User: What surface does the binder cover? The target is an AraC family transcriptional regulator from Alcanivoracaceae, possibly a single domain of it, and the binder is a 92-residue minibinder.

Target: MTQIQHDNHRARRLRDEAGNEPASGRESWGGQPLVVRLWGGISGRPHDLWLAACRLIDLQLAHPGLDAAFIAARLGCSRATLYRAFADRDLAVAGYIREQRLQRVWCLLHSLPASVPIAEVARRCGFLDSTSFSRLFRRRFGVRARDVRAGG

Starting binder: HEPTYSEIIEFLREVRRKMMAAKNKQEAKDVLEEYIEKAEDPKVLIFLIFLMIGLDEIEDDEESLKEYKKEMYSAVQQYIDALEELEEEEEQ

The two are predicted to dock like this:
Amino acid sequence: MTQIQHDNHRARRLRDEAGNEPASGRESWGGQPLVVRLWGGISGRPHDLWLAACRLIDLQLAHPGLDAAFIAARLGCSRATLYRAFADRDLAVAGYIREQRLQRVWCLLHSLPASVPIAEVARRCGFLDSTSFSRLFRRRFGVRARDVRAGG
Amino acid sequence: HEPTYSEIIEFLREVRRKMMAAKNKQEAKDVLEEYIEKAEDPKVLIFLIFLMIGLDEIEDDEESLKEYKKEMYSAVQQYIDALEELEEEEEQ
């Protein structure tokens, strides 16, 4: 009763909507509401699972083995539960990972020295195949990665 | 090879100790990233991820970090207390 029966209502209010927190809500992030969310949220709240999954994806983005099975295993949930959490936001896990990787490549092309090869930048973001990466990047951004560097 | 309650408690104490020693926001992030990699228990992992989310939200200054550390210390202690209670119940 003591550790898994926590105030789910309070934790839900804290993260109910993206960015719509109460004025004092941030003061609780490192404290008691997180403990409540831990015991109540992971087993029953798709929003908390989605937040954890997104952060884990961000932290593991460079790992080429990052996929739904890896995420579900690390978070202790089924793949079906994970898929549902993303589907509630009209997202597919694989597509989300790909988009995050492409966005990180875009950012790194602007911040890393031009001496770092484009293939290496892509590899640091979890892309194993240079041909596949080039096609995906061009489709997503409408330009080649090399042109982003050259044209600014 | 699942960790015992005692092993989880020691892991959490080590995280807390290193987080308290962090001099700035980046050092605190580095600590959490290290322990997120090491975490074997999914509930502990999710706890650490939410500590990271909370850390991301603070301003990068000394007073904000100090206040965050106070909240983090309390959250870790509550988790440890809950684990000690579970450990005690299993021994009965």

Expert: It covers a largely helical surface. Target W29, L34, V35, L38, W39, I42, L51 and A52 form a nonpolar stretch, continued by R55, L59, Q60 and the segment from R74 to G76. The binder lays helix 3 across it, flanked by helices 2 and 4. All structures and outcomes here are computed, with no binding measured. Each mutant is made from the incumbent, the best design so far, and compared with it.

User: Consider D56T. Does it raise, lower or preserve predicted binding?

Expert: It lowers it sharply. Binder D56, on helix 3, forms a salt bridge with target R55. Threonine hardly reaches that arginine, and the binder shifts. Losing the charge pairing is the likely cost.

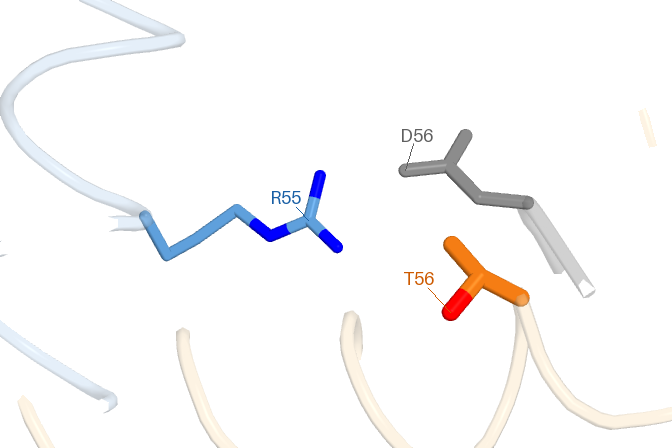
D56T beside target R55, with the old side chain gray, the new one orange and target residues blue. The close-ups each come from a single predicted structure, whose polar contacts are dashed; the text counts only contacts that most of the models share.

User: Give a verdict on E33D: tighter, looser or the same?

Expert: Looser, by prediction. Binder E33, on helix 2, rests against target L59. Aspartate keeps the charge but only grazes the leucine, and the binder moves, suggesting that side-chain length matters here.

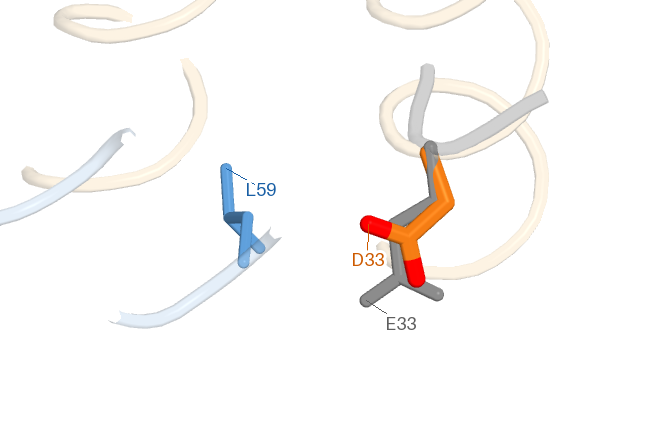
E33D beside target L59.

User: Does Y68F+A82F reduce the modelled hold on the target?

Expert: No, it is about the same, so the starting design stays. On binder helix 4, F68 meets target L34 where tyrosine had no steady contact, and F82 lies against target W39, which alanine only brushed. Binder L51 gains target L38, while binder Q78 loses target V35. The added nonpolar contact brings no net benefit.

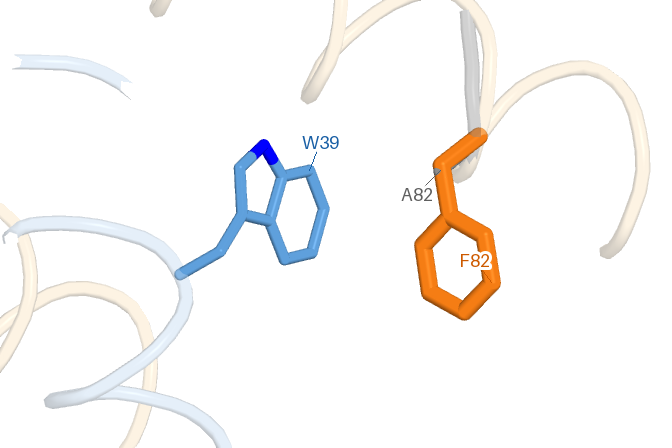
A82F beside target W39, with the old binder laid onto the new pose.

User: Is I36M likely to make the binder stickier?

Expert: No, likely less sticky. On binder helix 2, either residue touches target L59 and makes a backbone hydrogen bond to target R74. The binder shifts, but these unchanged contacts do not explain the loss.

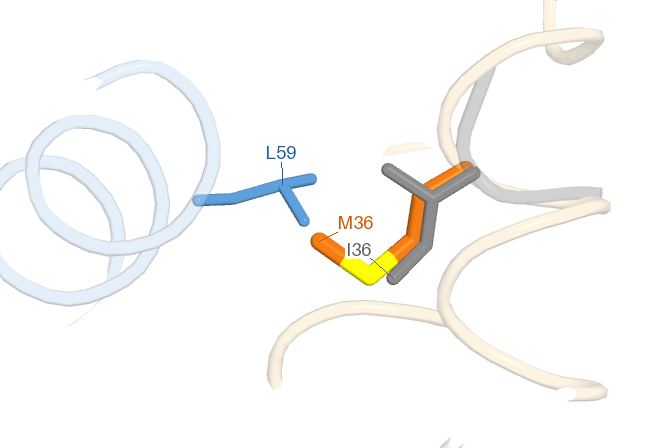
I36M beside target L59.

User: Tell me whether I36G+P42F gains or loses affinity.

Expert: It loses heavily in the prediction, and no reliable placement emerges. Glycine removes the binder side chain that met target L59, while a bulky ring replaces the helix 3 proline lying against target L75 and G76. Either mutation could be responsible.

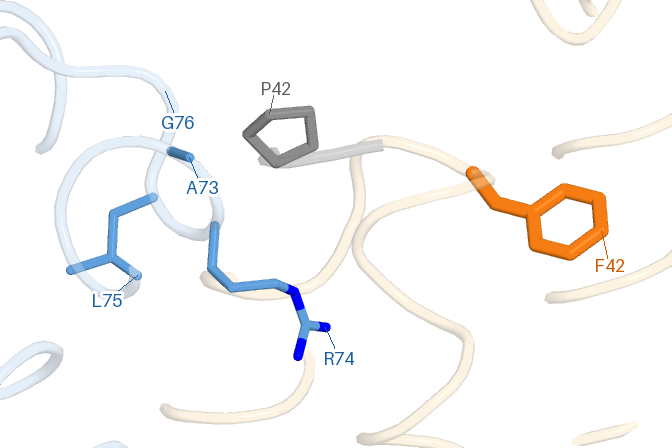
P42F near target A73, R74, L75 and G76, with the mutant laid onto the earlier pose.

User: Can Q78D out-bind the incumbent?

Expert: Yes, it is predicted to, and it becomes the incumbent. Both glutamine and aspartate at this helix 4 position touch target V35. The binder resettles: its I53 gains target L51 and its A82 gains target W39, while its F47 leaves target L38. The benefit may come from that repositioning, since the new charge has no evident partner.

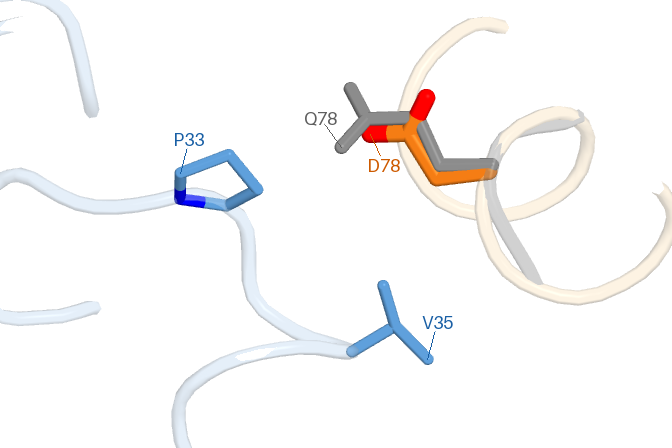
Q78D near target P33 and V35, with the old binder laid onto the new pose.

User: Consider P42G+E91N. Is binding raised, lowered or preserved?

Expert: Greatly lowered, in the model. Binder P42 sits against target L75 and G76, which glycine scarcely touches. The binder shifts, its E33 leaving target L59 and its I53 leaving target L51, despite some new contacts. Binder position 91 has no steady contact either way, so the proline is the likelier cause, though this pair cannot prove it.

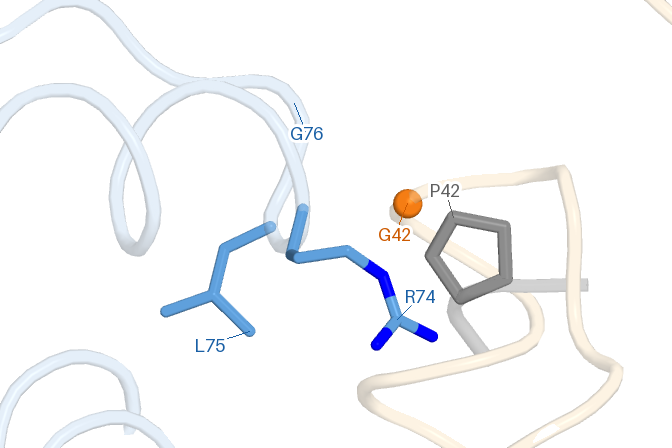
P42G near target R74, L75 and G76.

User: And the verdict on E71L+L83F?

Expert: Much looser, as computed. On binder helix 4, L71 touches target W29 just as glutamate did, and F83 presses on target W39, which leucine only skimmed. But the binder moves, separating its A82 from target W39 and its I53 from target L51. Extra bulk may disturb the fit, though the two mutations cannot be judged separately.

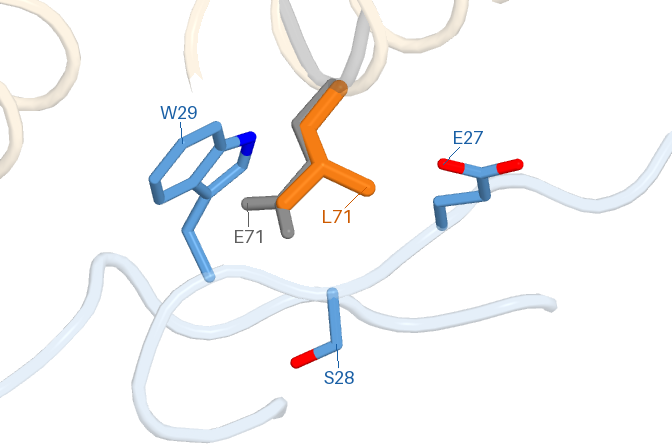
E71L near target E27, S28 and W29, with the old binder laid onto the new pose.

User: Does Y68F alone reduce the hold?

Expert: Yes, the predicted hold is reduced. Binder F68 again reaches target L34, but helix 3 rearranges: binder I46 trades target I42 for G41, binder F47 gains target L38 and I42, and binder M52 loses target R55. The earlier tie included A82F and lacked Q78D, so context may matter.

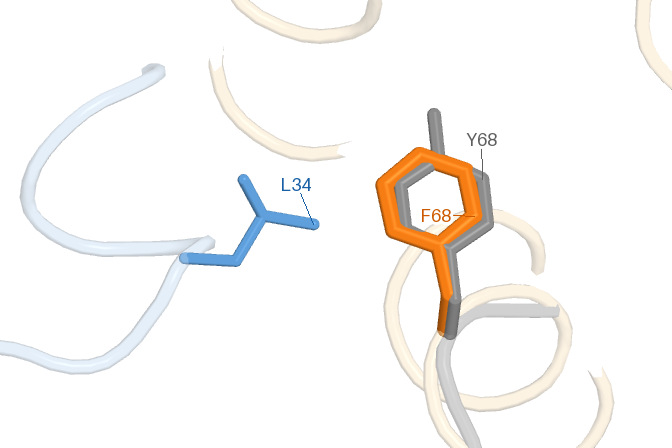
Y68F beside target L34, with the old binder laid onto the new pose.

User: Is I58L likely to be stickier?

Expert: No, likely unchanged, and the incumbent stays. Neither residue at this binder loop position touches the target steadily, which fits a neutral swap. Elsewhere, binder Y5 gains target Q3 and binder D78 loses target V35.

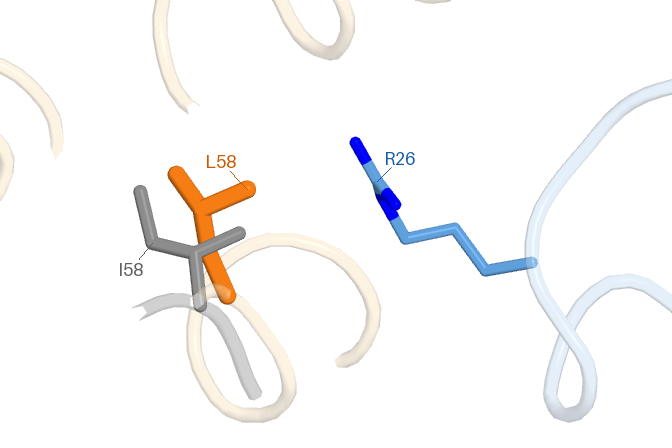
I58L near target R26.

User: Does F50L gain or lose affinity?

Expert: It loses a great deal of predicted affinity. Binder F50, in the middle of helix 3, nestles among target L34, L38, D48 and L51. Leucine meets target I42 instead, and the binder shifts. A smaller nonpolar side chain apparently cannot span the space the ring fills.

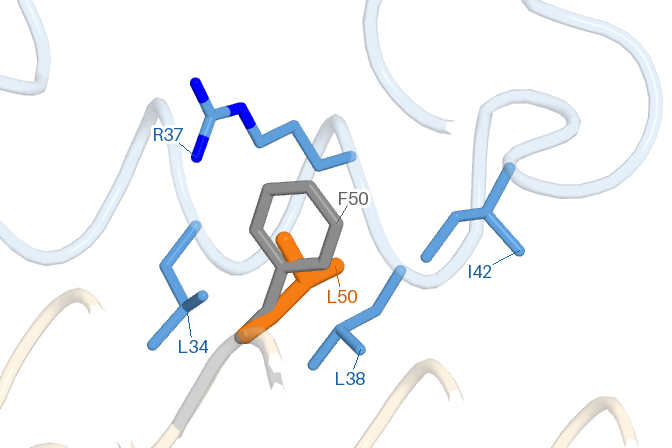
F50L near target L34, R37, L38 and I42, with the old binder laid onto the new pose.

User: Can F50D out-bind the incumbent?

Expert: No, it is predicted to fall far short, with no trustworthy bound arrangement. Aspartate removes the ring and would put a negative charge among target leucines and near target D48. Both substitutions suggest that this site needs a large nonpolar group.

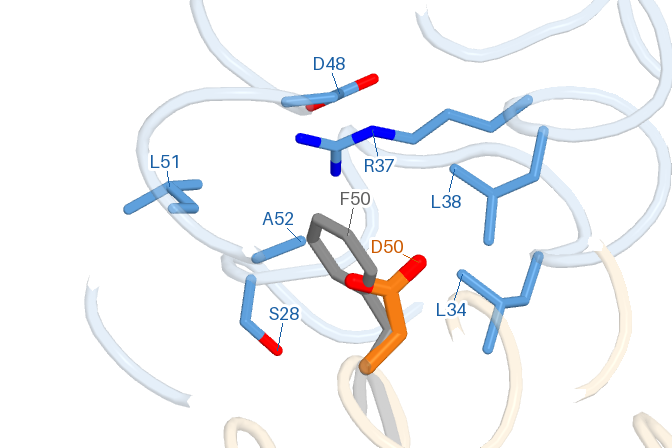
F50D near target L34, L38, D48 and L51, with the mutant laid onto the earlier pose.

User: Consider K29I+L45R. What happens to predicted binding?

Expert: It drops steeply. Binder K29, on helix 2, sits near the like charge of target R55, and isoleucine makes no steady contact. On helix 3, R45 keeps leucine's contact with target R74 and hydrogen-bonds to its backbone, but brings positive charges together. The binder shifts, and its E37 bonds to target R74 while its A39 lets go. The new repulsion is a plausible, unproven cause.

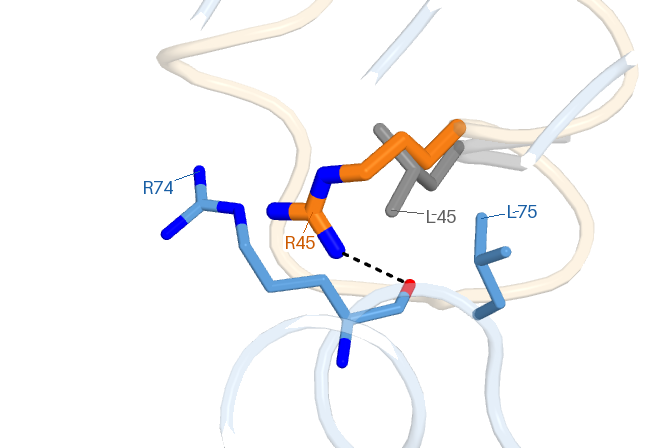
L45R near target R74 and L75.

User: Give a verdict on I53L+D56Q.

Expert: Looser, the model says. On binder helix 3, L53 keeps isoleucine's contact with target R55 but loses target L51. Q56 replaces the salt bridge to target R55 with a hydrogen bond, and binder M52 loses that arginine too. This fits the D56T result, although position 53 may share the blame.

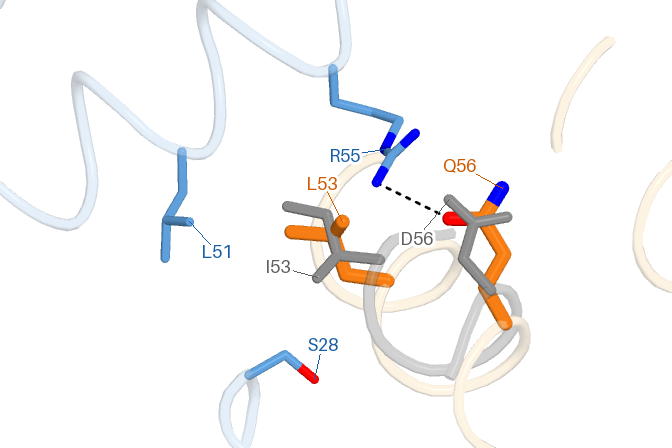
I53L+D56Q near target S28, L51 and R55.

User: Does L86M weaken the hold?

Expert: No, the computed hold is essentially unaffected, and the mutation is not kept. At this binder helix 4 position, both side chains lie against target W39, which seems to accept either. Binder D78 loses target V35 without apparent cost.

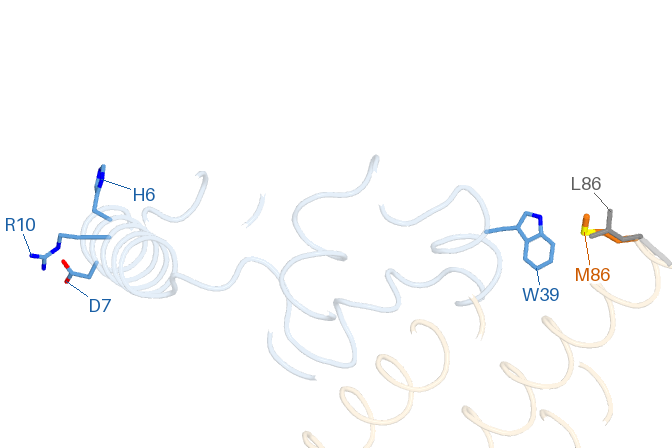
L86M near target H6, D7, R10 and W39.

User: Is K43Y+F47M likely to add stickiness?

Expert: No, it is likely far less sticky. On binder helix 3, K43 forms a salt bridge with target D7 and a hydrogen bond to the backbone of target W39; tyrosine loses both and just brushes target A11. Binder F47 contacts target L34, whereas methionine only grazes target L38. The binder shifts, and its F50 trades target L38 for I42. Either mutation could account for the drop.

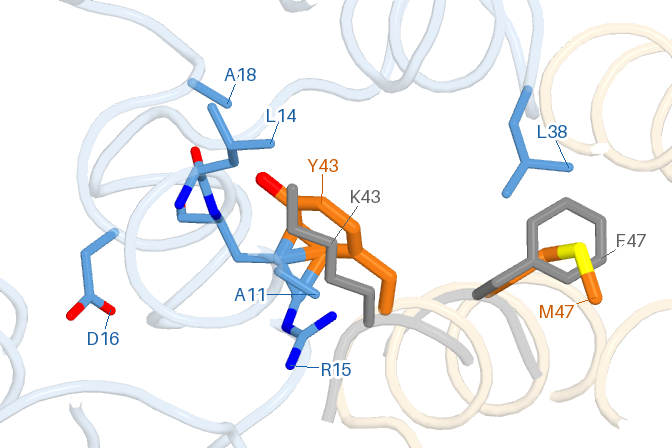
K43Y+F47M near target A11, L14, R15 and L38, with the old binder laid onto the new pose.

User: Tell me whether I53Y+A82F gains or loses affinity.

Expert: It gains predicted affinity and becomes the incumbent, retaining Q78D. Binder Y53 keeps isoleucine's contacts with target L51 and R55 and adds a hydrogen bond to the target L51 backbone. Binder F82 covers target V35 as well as W39. Binder K43, L45 and I46 also gain packing against target W39, L75 and A52, respectively. Both rings plausibly improve the fit, but neither is tested alone.

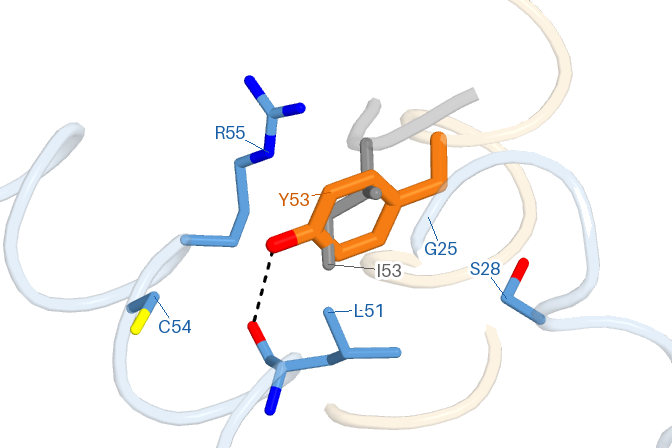
I53Y near target S28, L51, C54 and R55.

User: Can P42G alone out-bind the incumbent?

Expert: No, it falls far short in the prediction. Binder P42 now lies against target R74, L75 and G76, and glycine makes only glancing contact. The binder shifts, its I46 losing target L75 and its L83 losing target W39. This isolates the proline, whose ring probably supplies both contact and backbone rigidity.

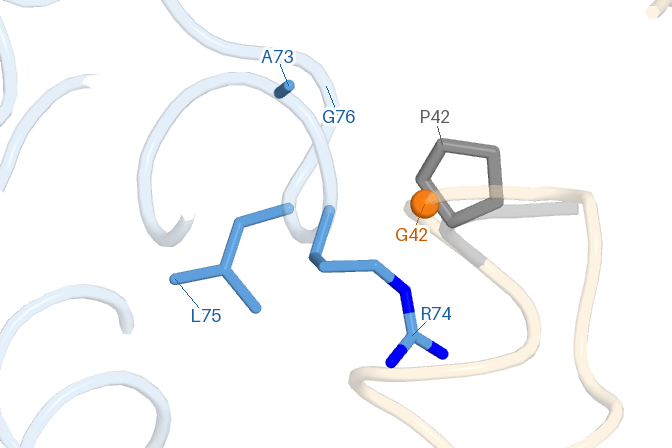
P42G near target A73, R74, L75 and G76.

User: Which design is best overall, and what does this target want?

Expert: The best carries I53Y+Q78D+A82F. It is predicted to bind better than the start, with a confidently modelled interface.

Final binder: HEPTYSEIIEFLREVRRKMMAAKNKQEAKDVLEEYIEKAEDPKVLIFLIFLMYGLDEIEDDEESLKEYKKEMYSAVQDYIDFLEELEEEEEQ

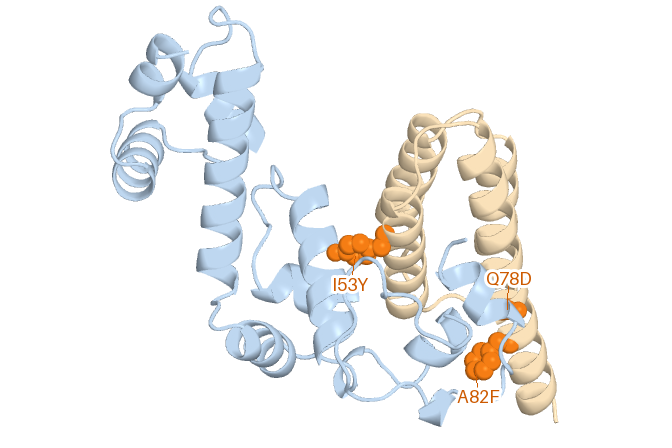
The final complex, with the target pale blue, the binder pale orange and side chains that differ from the start as orange spheres.

The predictions favor an interface carried by binder helix 3: a large aromatic at 50 among target L34, L38 and L51, proline at 42 against target R74 to G76, and an acid at 56 paired with target R55. On binder helix 2, they prefer the longer glutamate at 33 and isoleucine at 36, both against target L59. On binder helix 4, they favor aspartate at 78 and accept leucine or methionine at 86, beside target W39. Tyrosine at binder 53, bonding to the target L51 backbone, and phenylalanine at binder 82, over target V35 and W39, are favored as a pair.

They argue against shrinking or charging binder 50, replacing P42 with glycine, or neutralizing D56. Less certainly, they discourage arginine at binder 45 beside target R74, and replacing binder K43 and F47 together. Added nonpolar contact is not enough in itself, and appears to help only when the rest of the interface stays seated.